# Reading an antibody interface with Q10081

A glutamate at the end of a helix on the target, UniProt protein Q10081, sits in mixed company: an arginine and a lysine of the starting antibody Fv pair with it, while an aspartate brings a like charge close. All structures and outcomes here are computed by modelling and comparing interfaces, not measured.

Target: MSNLEFVYKYFNSLDVKELYDIYLLRTNVFVVEQKCAYPEVDEIDLKCGHLMLRNANGKLVAYARLIPEQQQTVRIGRVVVDPDERKNGYGRKLMLQALETSKQEFSSSKTFVLSSQEYAQPLYRSVGFKKCSDAYLEDGIPHVEMRLEL

Starting Fv: VH: EVQLLESGGGLVQPGGSLRLSCAASGFTFSSYAMSWVRQAPGKGLEWVSVISGSGDSTYYADSVKGRFTISRDNSKNTLYLQMNSLRAEDTAVYYCARTIDTGYTYYHMDVWGQGTTVTVSS VL: QAVLTQPASLSASPGASASLTCTLRSGINVGTYRIYWYQQKPGSPPQYLLRYKSDSDEQQGSGVPSRFSGSKDASANAGILLISGLQSEDEADYYCMIWYSLAWVFGGGTKLTVL

In silico complex, binder last:
């Protein structure tokens, strides 16, 4: 029943169907649902890891990107759950896996950061992130920086 | 040929100190992370510490944190392990090992030395 | 709760296959981790054999015979070292290893006896 599969690939290892699925999910949520009229695809995608959660039917139900930064830091971004798959706990499962995958794929990483919209802060707190900035605008939407230290 | 040679082992009393060295040759030393791994008599392998190629990042097993310090001198192609506050359970053969480091990810230990023996006994 | 658990010993006949398991602690998903394998013969330092995360993320150590291979059993939450066509020189201690919690962690080792 819950035959979930996490798939992690660095950009150069993605196949074209995986890239299509990622961009379909991201654009449907961030551009269409959230009405953010900003370029969703950026050059960071070329230089980061991509974490996919697929269900038993192979549907991409959740996604995050893992971006290595300086000072032993990994940024977790573009955290998204398919709208039809919400309320299944996939957001928390995704975040726990993103932390474990980052520790594995970026071995010296000690600090994890993300830019959170207001509504998502409880999710990130539930896996150990703490707010570390005042609110700021990102693409016209209020965000806060959140951090987890090892 | 890539070679690692440990030295500095010996008999030491509990509470004492010892400094191990590992001389490296046959490769670009600064391009590799380096590890210490120990093996108590009749026991399995226990990783002790790793240091990045530049020396900027160090990690320790919980059993040695605060007592052991890993360091390297890239100009001398030498890895060190300073061991303080030694205990009987630190008795082991200590290996140095070349560790593959891609800048983001540590991988396996591909070349190992022959080991140097540390005995902690009163 | 040990992070990695290996059986202490295993026996197999020459020419047969041996399947050595490395079980990760409950709560640590084997699918996320690269499982590294080392062989150690009496009186010698360990030797790297191979690593395995997935069919697209695996690597054989230099000079290691192809009869050594890695895999995973997801239902058992375990890494697997398969040694086919067992030879007398395969009698050794075998250790698995992962990078976990900013540390290398070894399993307790399996002593393989070739009878």
């Amino acid at each position: 029943m819950s035959n979930l599969e996490f798939v992690y690939k660095y950009f150069n290892s993605l196949d074209v169907k995986e890239l299509y699925d990622i961009y379909l999910l991201r654009t449907n949520v961030f551009v269409v649902e959230q009405k953010c009229a900003y370029p969703e695809v950026d050059e960071i995608d070329l230089k980061c890891g991509h974490l996919m959660l697929r269900n038993a039917n192979g549907k991409l139900v959740a996604y995050a990107r893992l971006i290595p930064e300086q000072q032993q830091t990994v940024r977790i971004g573009r955290v998204v759950v398919d709208p039809d798959e919400r309320k299944n706990g996939y957001g928390r499962k995704l975040m726990l896996q993103a932390l474990e995958t980052s520790k594995q794929e970026f071995s010296s990483s000690k600090t994890f950061v993300l830019s959170s919209q207001e509504y998502a802060q409880p999710l990130y707190r539930s896996v150990g992130f703490k707010k570390c900035s005042d609110a700021y605008l990102e693409d016209g939407i209020p965000h806060v920086e959140m951090r987890l230290e090892l | 040929e890539v070679q690692l040679l440990e030295s500095g082992g010996g008999l030491v009393q509990p509470g004492g100190s010892l400094r191990l060295s590992c001389a490296a040759s046959g490769f670009t030393f600064s391009s590799y992370a380096m590890s210490w791994v120990r093996q108590a008599p009749g026991k399995g392998l226990e990783w002790v510490s790793v240091i990045s190629g530049s020396g900027d990042s160090t990690y320790y097993a919980d059993s040695v944190k605060g007592r052991f310090t890993i360091s390297r001198d890239n100009s001398k192609n030498t890895l060190y392990l300073q061991m303080n506050s030694l205990r009987a359970e630190d008795t082991a053969v200590y290996y140095c090992a070349r560790t593959i480091d891609t800048g983001y990810t540590y991988y396996h230990m591909d070349v190992w030395g022959q080991g140097t023996t540390v005995t902690v006994s009163s | 709760q040990a992070v990695l658990t290996q059986p202490a010993s295993l026996s197999a006949s020459p020419g047969a296959s041996a399947s050595l398991t490395c079980t990760l602690r409950s709560g640590i998903n084997v699918g996320t981790y690269r499982i590294y394998w080392y062989q150690q013969k009496p009186g010698s330092p360990p030797q790297y054999l191979l690593r395995y995360k997935s069919d697209s993320d695996e690597q054989q150590g230099s000079g290691v015979p192809s009869r050594f291979s890695g895999s995973k059993d997801a239902s058992a939450n375990a890494g697997i070292l398969l040694i086919s066509g067992l030879q007398s020189e395969d009698e050794a201690d075998y250790y698995c290893m992962i990078w976990y919690s900013l540390a290398w962690v070894f399993g307790g080792g399996t002593k393989l006896t070739v009878l």

HC and LC denote the antibody's heavy and light chains, and numbering is sequential along each chain. The glutamate is target E105, and its neighbours are LC R34, K53 and D57. CDR-L1 meets the helix, while CDR-H2, H3 and L3 meet the following loop, target F106 to K110. Each trial mutates the best design so far, the parent.

## HC I100→E and LC Y100→R

What does this pair do to binding? It greatly weakens predicted binding, so the parent stays.

Neither HC I100 in CDR-H3 nor LC Y100 in CDR-L3 touches the target steadily, yet the mutant cannot be placed reliably. The contacts do not explain this, and the trial cannot separate the two new charges.

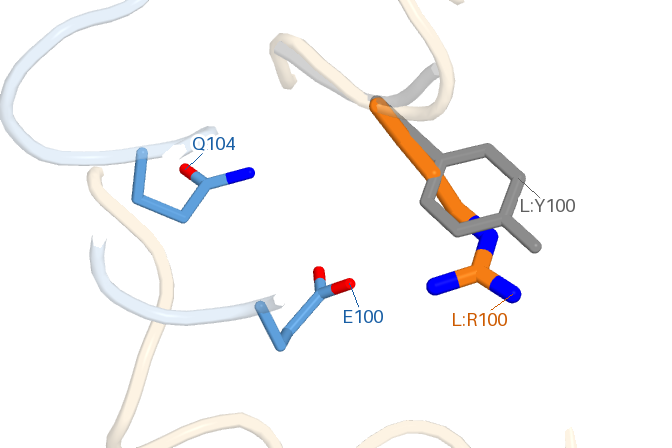
LC Y100→R, with the old side chain gray, the new one orange, and target E100 and Q104 blue. Dashes in these pictures mark polar contacts in a single prediction; only those that persist from model to model count as bonds in the text.

## LC T32→Y and LC W99→N

What is the consequence of these mutations? Predicted binding is sharply reduced, and both are dropped.

In the parent, LC T32 in CDR-L1 hydrogen-bonds to target Q97 and rests against target E100. LC W99 in CDR-L3 lies against target S107 and bonds to its backbone, while its own backbone bonds to target Q104. The mutant has no dependable binding geometry. Crowding by tyrosine or loss of the broad tryptophan ring could each be responsible.

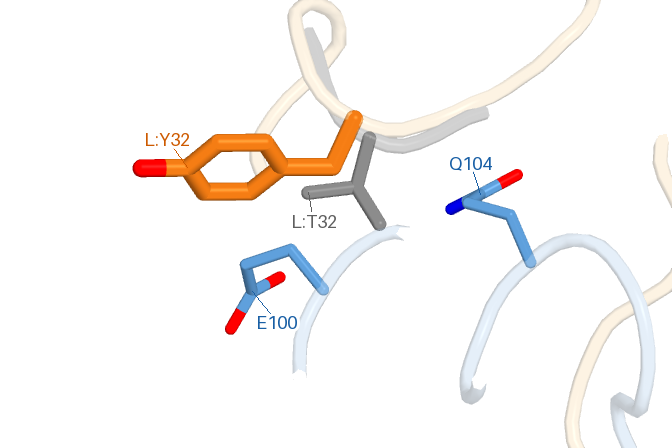
LC T32→Y near target E100 and Q104, with the old binder laid onto the new pose.

## HC V50→I and HC I100→E

What affinity change is expected here? An increase, and both mutations enter the parent.

Neither HC position 50, in CDR-H2, nor HC position 100 contacts the target steadily before or after. However, the LC R34 backbone gains a hydrogen bond to target Q104, suggesting an indirect adjustment of the loops. Neither mutation earns sole credit, but tolerance of HC E100 here casts suspicion on LC Y100→R in the first trial.

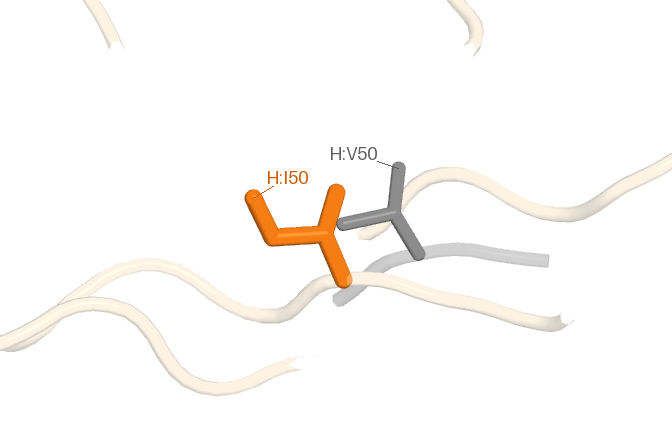
HC V50→I, with no target residue close enough to draw.

## LC L102→Y

What is the expected outcome of LC L102→Y? Probably improved binding, and the tyrosine is carried forward.

The parent's leucine, in CDR-L3, leans on target K110. Tyrosine reaches both K103 and K110 and hydrogen-bonds to the target S109 backbone. Its ring plausibly suits the lysines' hydrocarbon stems, while its hydroxyl offers a polar partner. Elsewhere, LC W99 gains a bond to the target K103 backbone, and HC S57 loses its bond to target Q72.

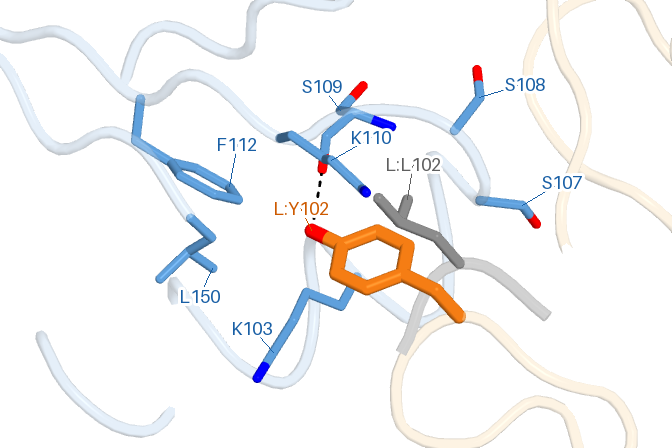
LC L102→Y among target residues including K103, S109 and K110.

## LC S101→T and LC Y102→F

Is this pair neutral for binding? Yes, roughly neutral in the prediction, so the parent is retained.

LC position 101 makes no steady contact either way. Phenylalanine lies along target S107 to K110 and L150, but gives up the K103 contact and the S109 hydrogen bond. LC W99 also loses its bond to target K103. New hydrogen bonds, from HC S57 to target Q72 and HC Y106 to target S108, may offset these losses.

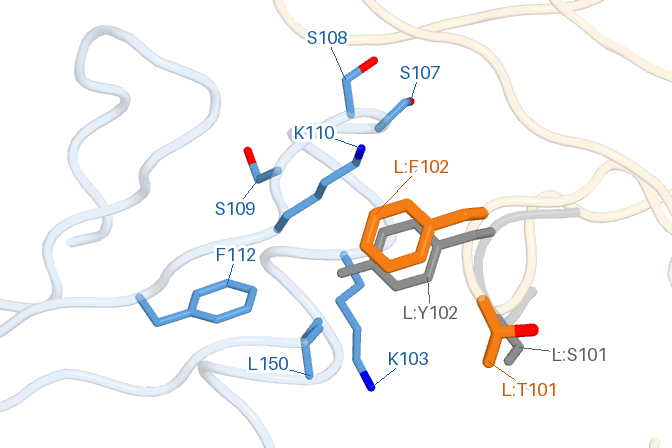
LC S101→T and Y102→F beside target K103, S107 to K110, F112 and L150.

## HC Y106→S

What does shrinking this CDR-H3 tyrosine to serine do? It weakens modelled binding severely, and tyrosine stays.

HC Y106 presses against target S107 and bonds to it through its own backbone. Serine instead bonds to the target Q104 backbone. The neighbours shift too: HC Y104 loses its backbone pairing with target S107, HC T105 its bond to target E105, and LC W99 its bond to target K103. New contacts, including an HC T105 backbone bond to target S107, do not compensate. The ring probably helps hold CDR-H3 in register.

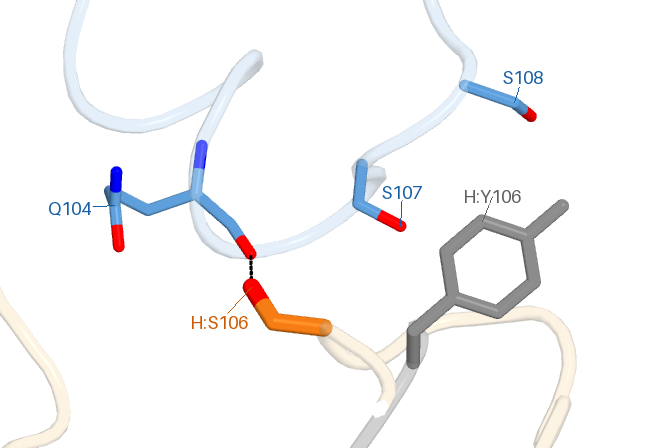
HC Y106→S with target Q104, S107 and S108.

## LC Y102→F

What follows from LC Y102→F alone? Reduced binding is predicted, so the parent keeps tyrosine.

Phenylalanine touches target K103, S109, K110 and L150, but has no hydroxyl to bond to the S109 backbone. LC W99 again loses its bond to target K103, while HC S57 regains target Q72. The hydroxyl therefore seems useful, although the earlier neutral pair suggests that LC S101→T can cushion its loss.

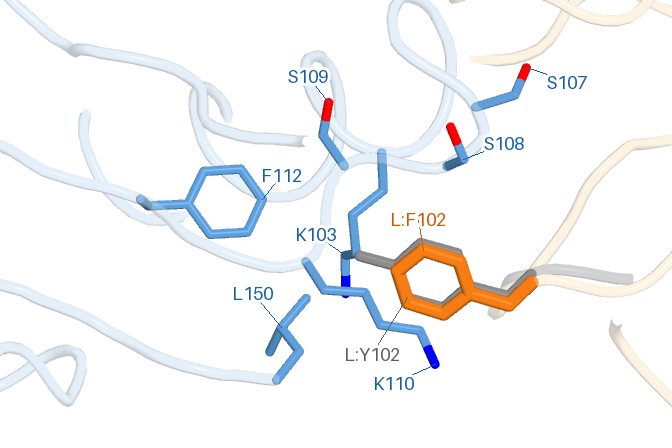
LC Y102→F among target residues including K103, S109, K110 and L150.

## LC E58→K

What affinity change is expected from this charge reversal in CDR-L2? None to speak of, and it is not kept.

Neither side chain steadily contacts the target, which may be why the charge matters little. HC Y59 gains a hydrogen bond to the target S107 backbone without evident benefit.

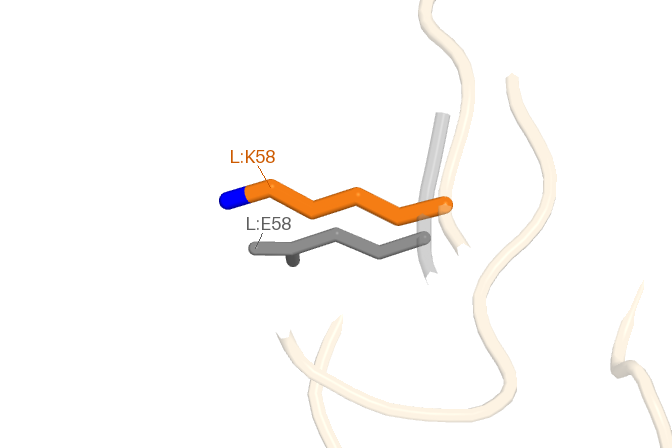
LC E58→K, with no target residue near enough to show.

## HC I50→L

What outcome should we expect from HC I50→L? Binding probably improves, by the prediction, and leucine joins the parent.

Neither isomer has a steady target contact. HC S57 recovers its hydrogen bond to target Q72, while HC Y59 leaves target K110. That bond has not tracked the earlier outcomes, so it is a weak explanation. Moving the side chain's branch may instead improve packing within the antibody.

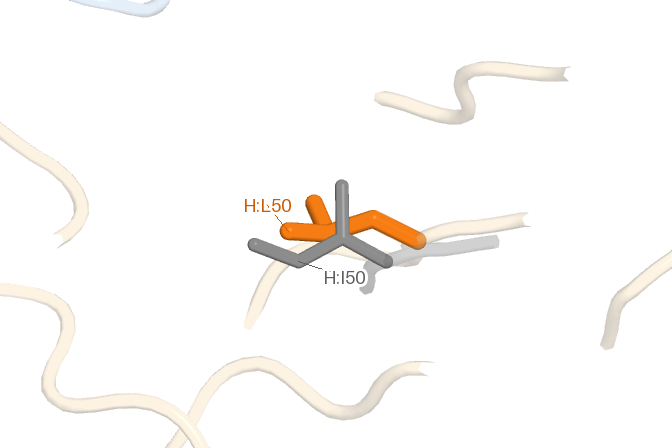
HC I50→L, with no target residue within drawing range.

## LC T32→H, LC Y33→R and LC R34→H

Is rewriting this stretch of CDR-L1 neutral? No, it is predicted to be highly detrimental, and the parent stands.

In the parent, LC T32 hydrogen-bonds to target Q97, LC Y33 bonds to target E100, and both rest on that glutamate. LC R34 forms a salt bridge with target E105 and a backbone bond to target Q104. The mutant finds no convincing placement. Histidine, shorter and mostly uncharged, would poorly replace arginine in a salt bridge, but any of the three mutations could contribute.

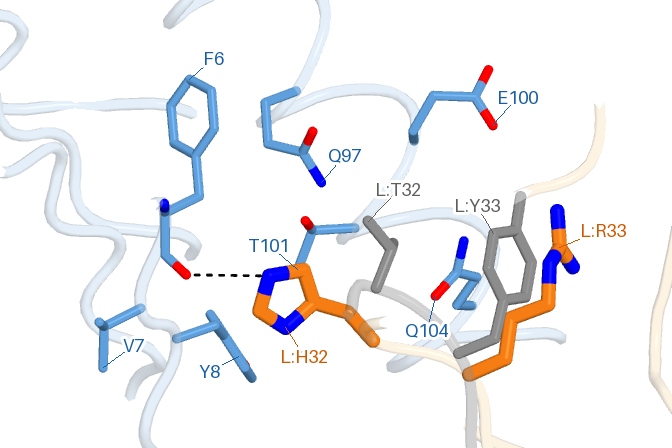
LC T32→H and Y33→R near target residues including Q97, E100, T101 and Q104.

## LC E58→K and LC S101→N

What do these two mutations do to binding? Nothing notable: computed binding holds steady, and neither is adopted.

LC position 58 still lacks a steady contact. Asparagine at LC 101 just grazes target K103, where serine had no lasting contact, and this is apparently too little to matter.

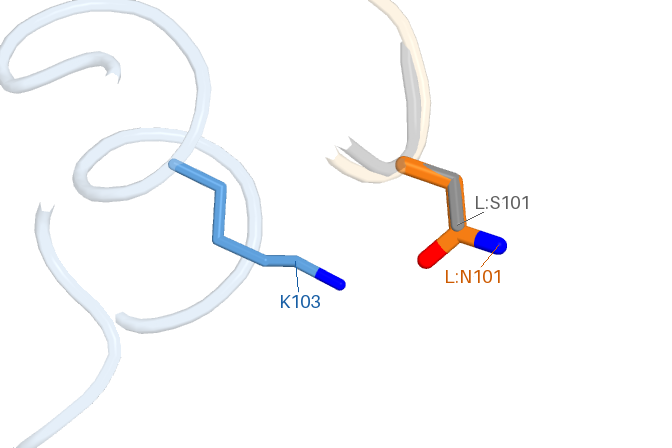
LC S101→N beside target K103.

## HC Y59→L and LC Y33→N

What is the consequence of replacing these tyrosines? Greatly reduced binding in the model, so both tyrosines remain.

HC Y59 in CDR-H2 sits against target S108, while LC Y33 lies against and hydrogen-bonds to target E100. The mutant's position is too uncertain to read contacts from. Smaller side chains may withdraw support from both loop and helix, though their separate costs are unknown.

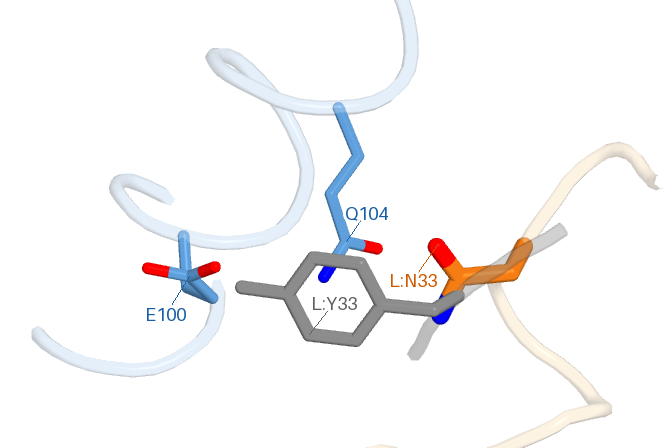
LC Y33→N with target E100 and Q104.

## HC L50→I and HC E100→I

What is the expected affinity change on restoring these isoleucines? A decrease, leaving the parent in place.

Neither position touches the target steadily in either design. HC S57 loses target Q72, while HC Y59 gains contacts with target S108 and K110, and LC Y102 with target S107. Added contacts evidently need not help. Since isoleucine at HC 50 already trails leucine, this trial cannot establish a separate benefit for HC E100.

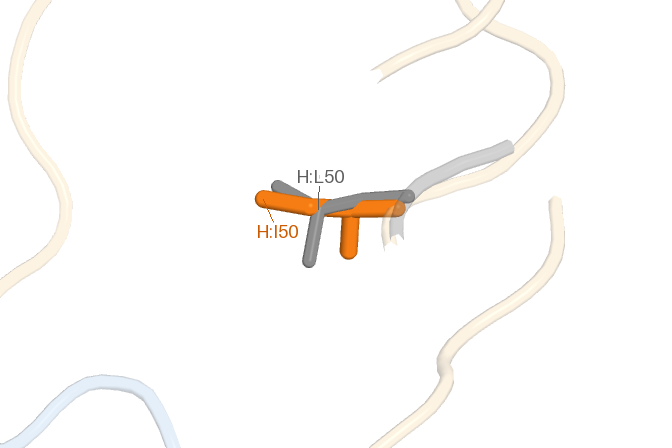
HC L50→I, with no target residue close enough to appear.

## HC H108→Y and LC E58→K

What is the expected outcome of this combination? Probably diminished binding, and neither mutation is kept.

Neither position has a steady target contact before or after, so contacts offer no explanation. Because LC E58→K is neutral in earlier parents, HC H108→Y is the likelier cause, perhaps because its larger ring disturbs CDR-H3.

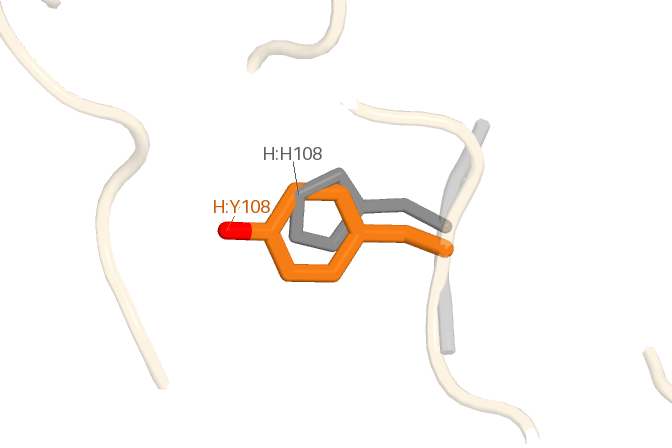
HC H108→Y, with no target residue near enough to draw.

## What does this target want from a binder?

The best design carries HC V50→L, HC I100→E and LC L102→Y. Its interface is confidently modelled, and its predicted binding is far better than the starting design's.

Final Fv: VH: EVQLLESGGGLVQPGGSLRLSCAASGFTFSSYAMSWVRQAPGKGLEWVSLISGSGDSTYYADSVKGRFTISRDNSKNTLYLQMNSLRAEDTAVYYCARTEDTGYTYYHMDVWGQGTTVTVSS VL: QAVLTQPASLSASPGASASLTCTLRSGINVGTYRIYWYQQKPGSPPQYLLRYKSDSDEQQGSGVPSRFSGSKDASANAGILLISGLQSEDEADYYCMIWYSYAWVFGGGTKLTVL

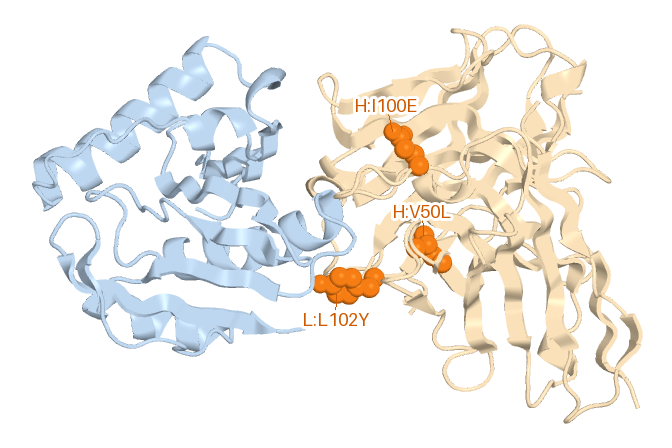
The final complex, with the target pale blue, the binder pale orange and side chains that differ from the start as orange spheres.

Along the helix, the predictions favor keeping hydrogen-bond donors at LC T32 and Y33 for target Q97 and E100, and positive charges at LC R34 and K53 for target E105, although none is tested alone.

Around the target loop, they favor aromatic side chains and backbone hydrogen bonds. HC Y59, HC Y104, HC Y106 and LC W99 cover target F106 to S108, while LC Y102 lies against target K103 and K110 and bonds to the S109 backbone. The evidence is most direct for the tyrosines at HC 106 and LC 102. Away from the contacts, leucine is favored at HC 50, and glutamate is at least tolerated at HC 100.

The predictions argue against trading interface rings for small side chains, rewriting CDR-L1 wholesale or removing the LC Y102 hydroxyl alone. Less certainly, they disfavor arginine at LC 100 and tyrosine at HC 108.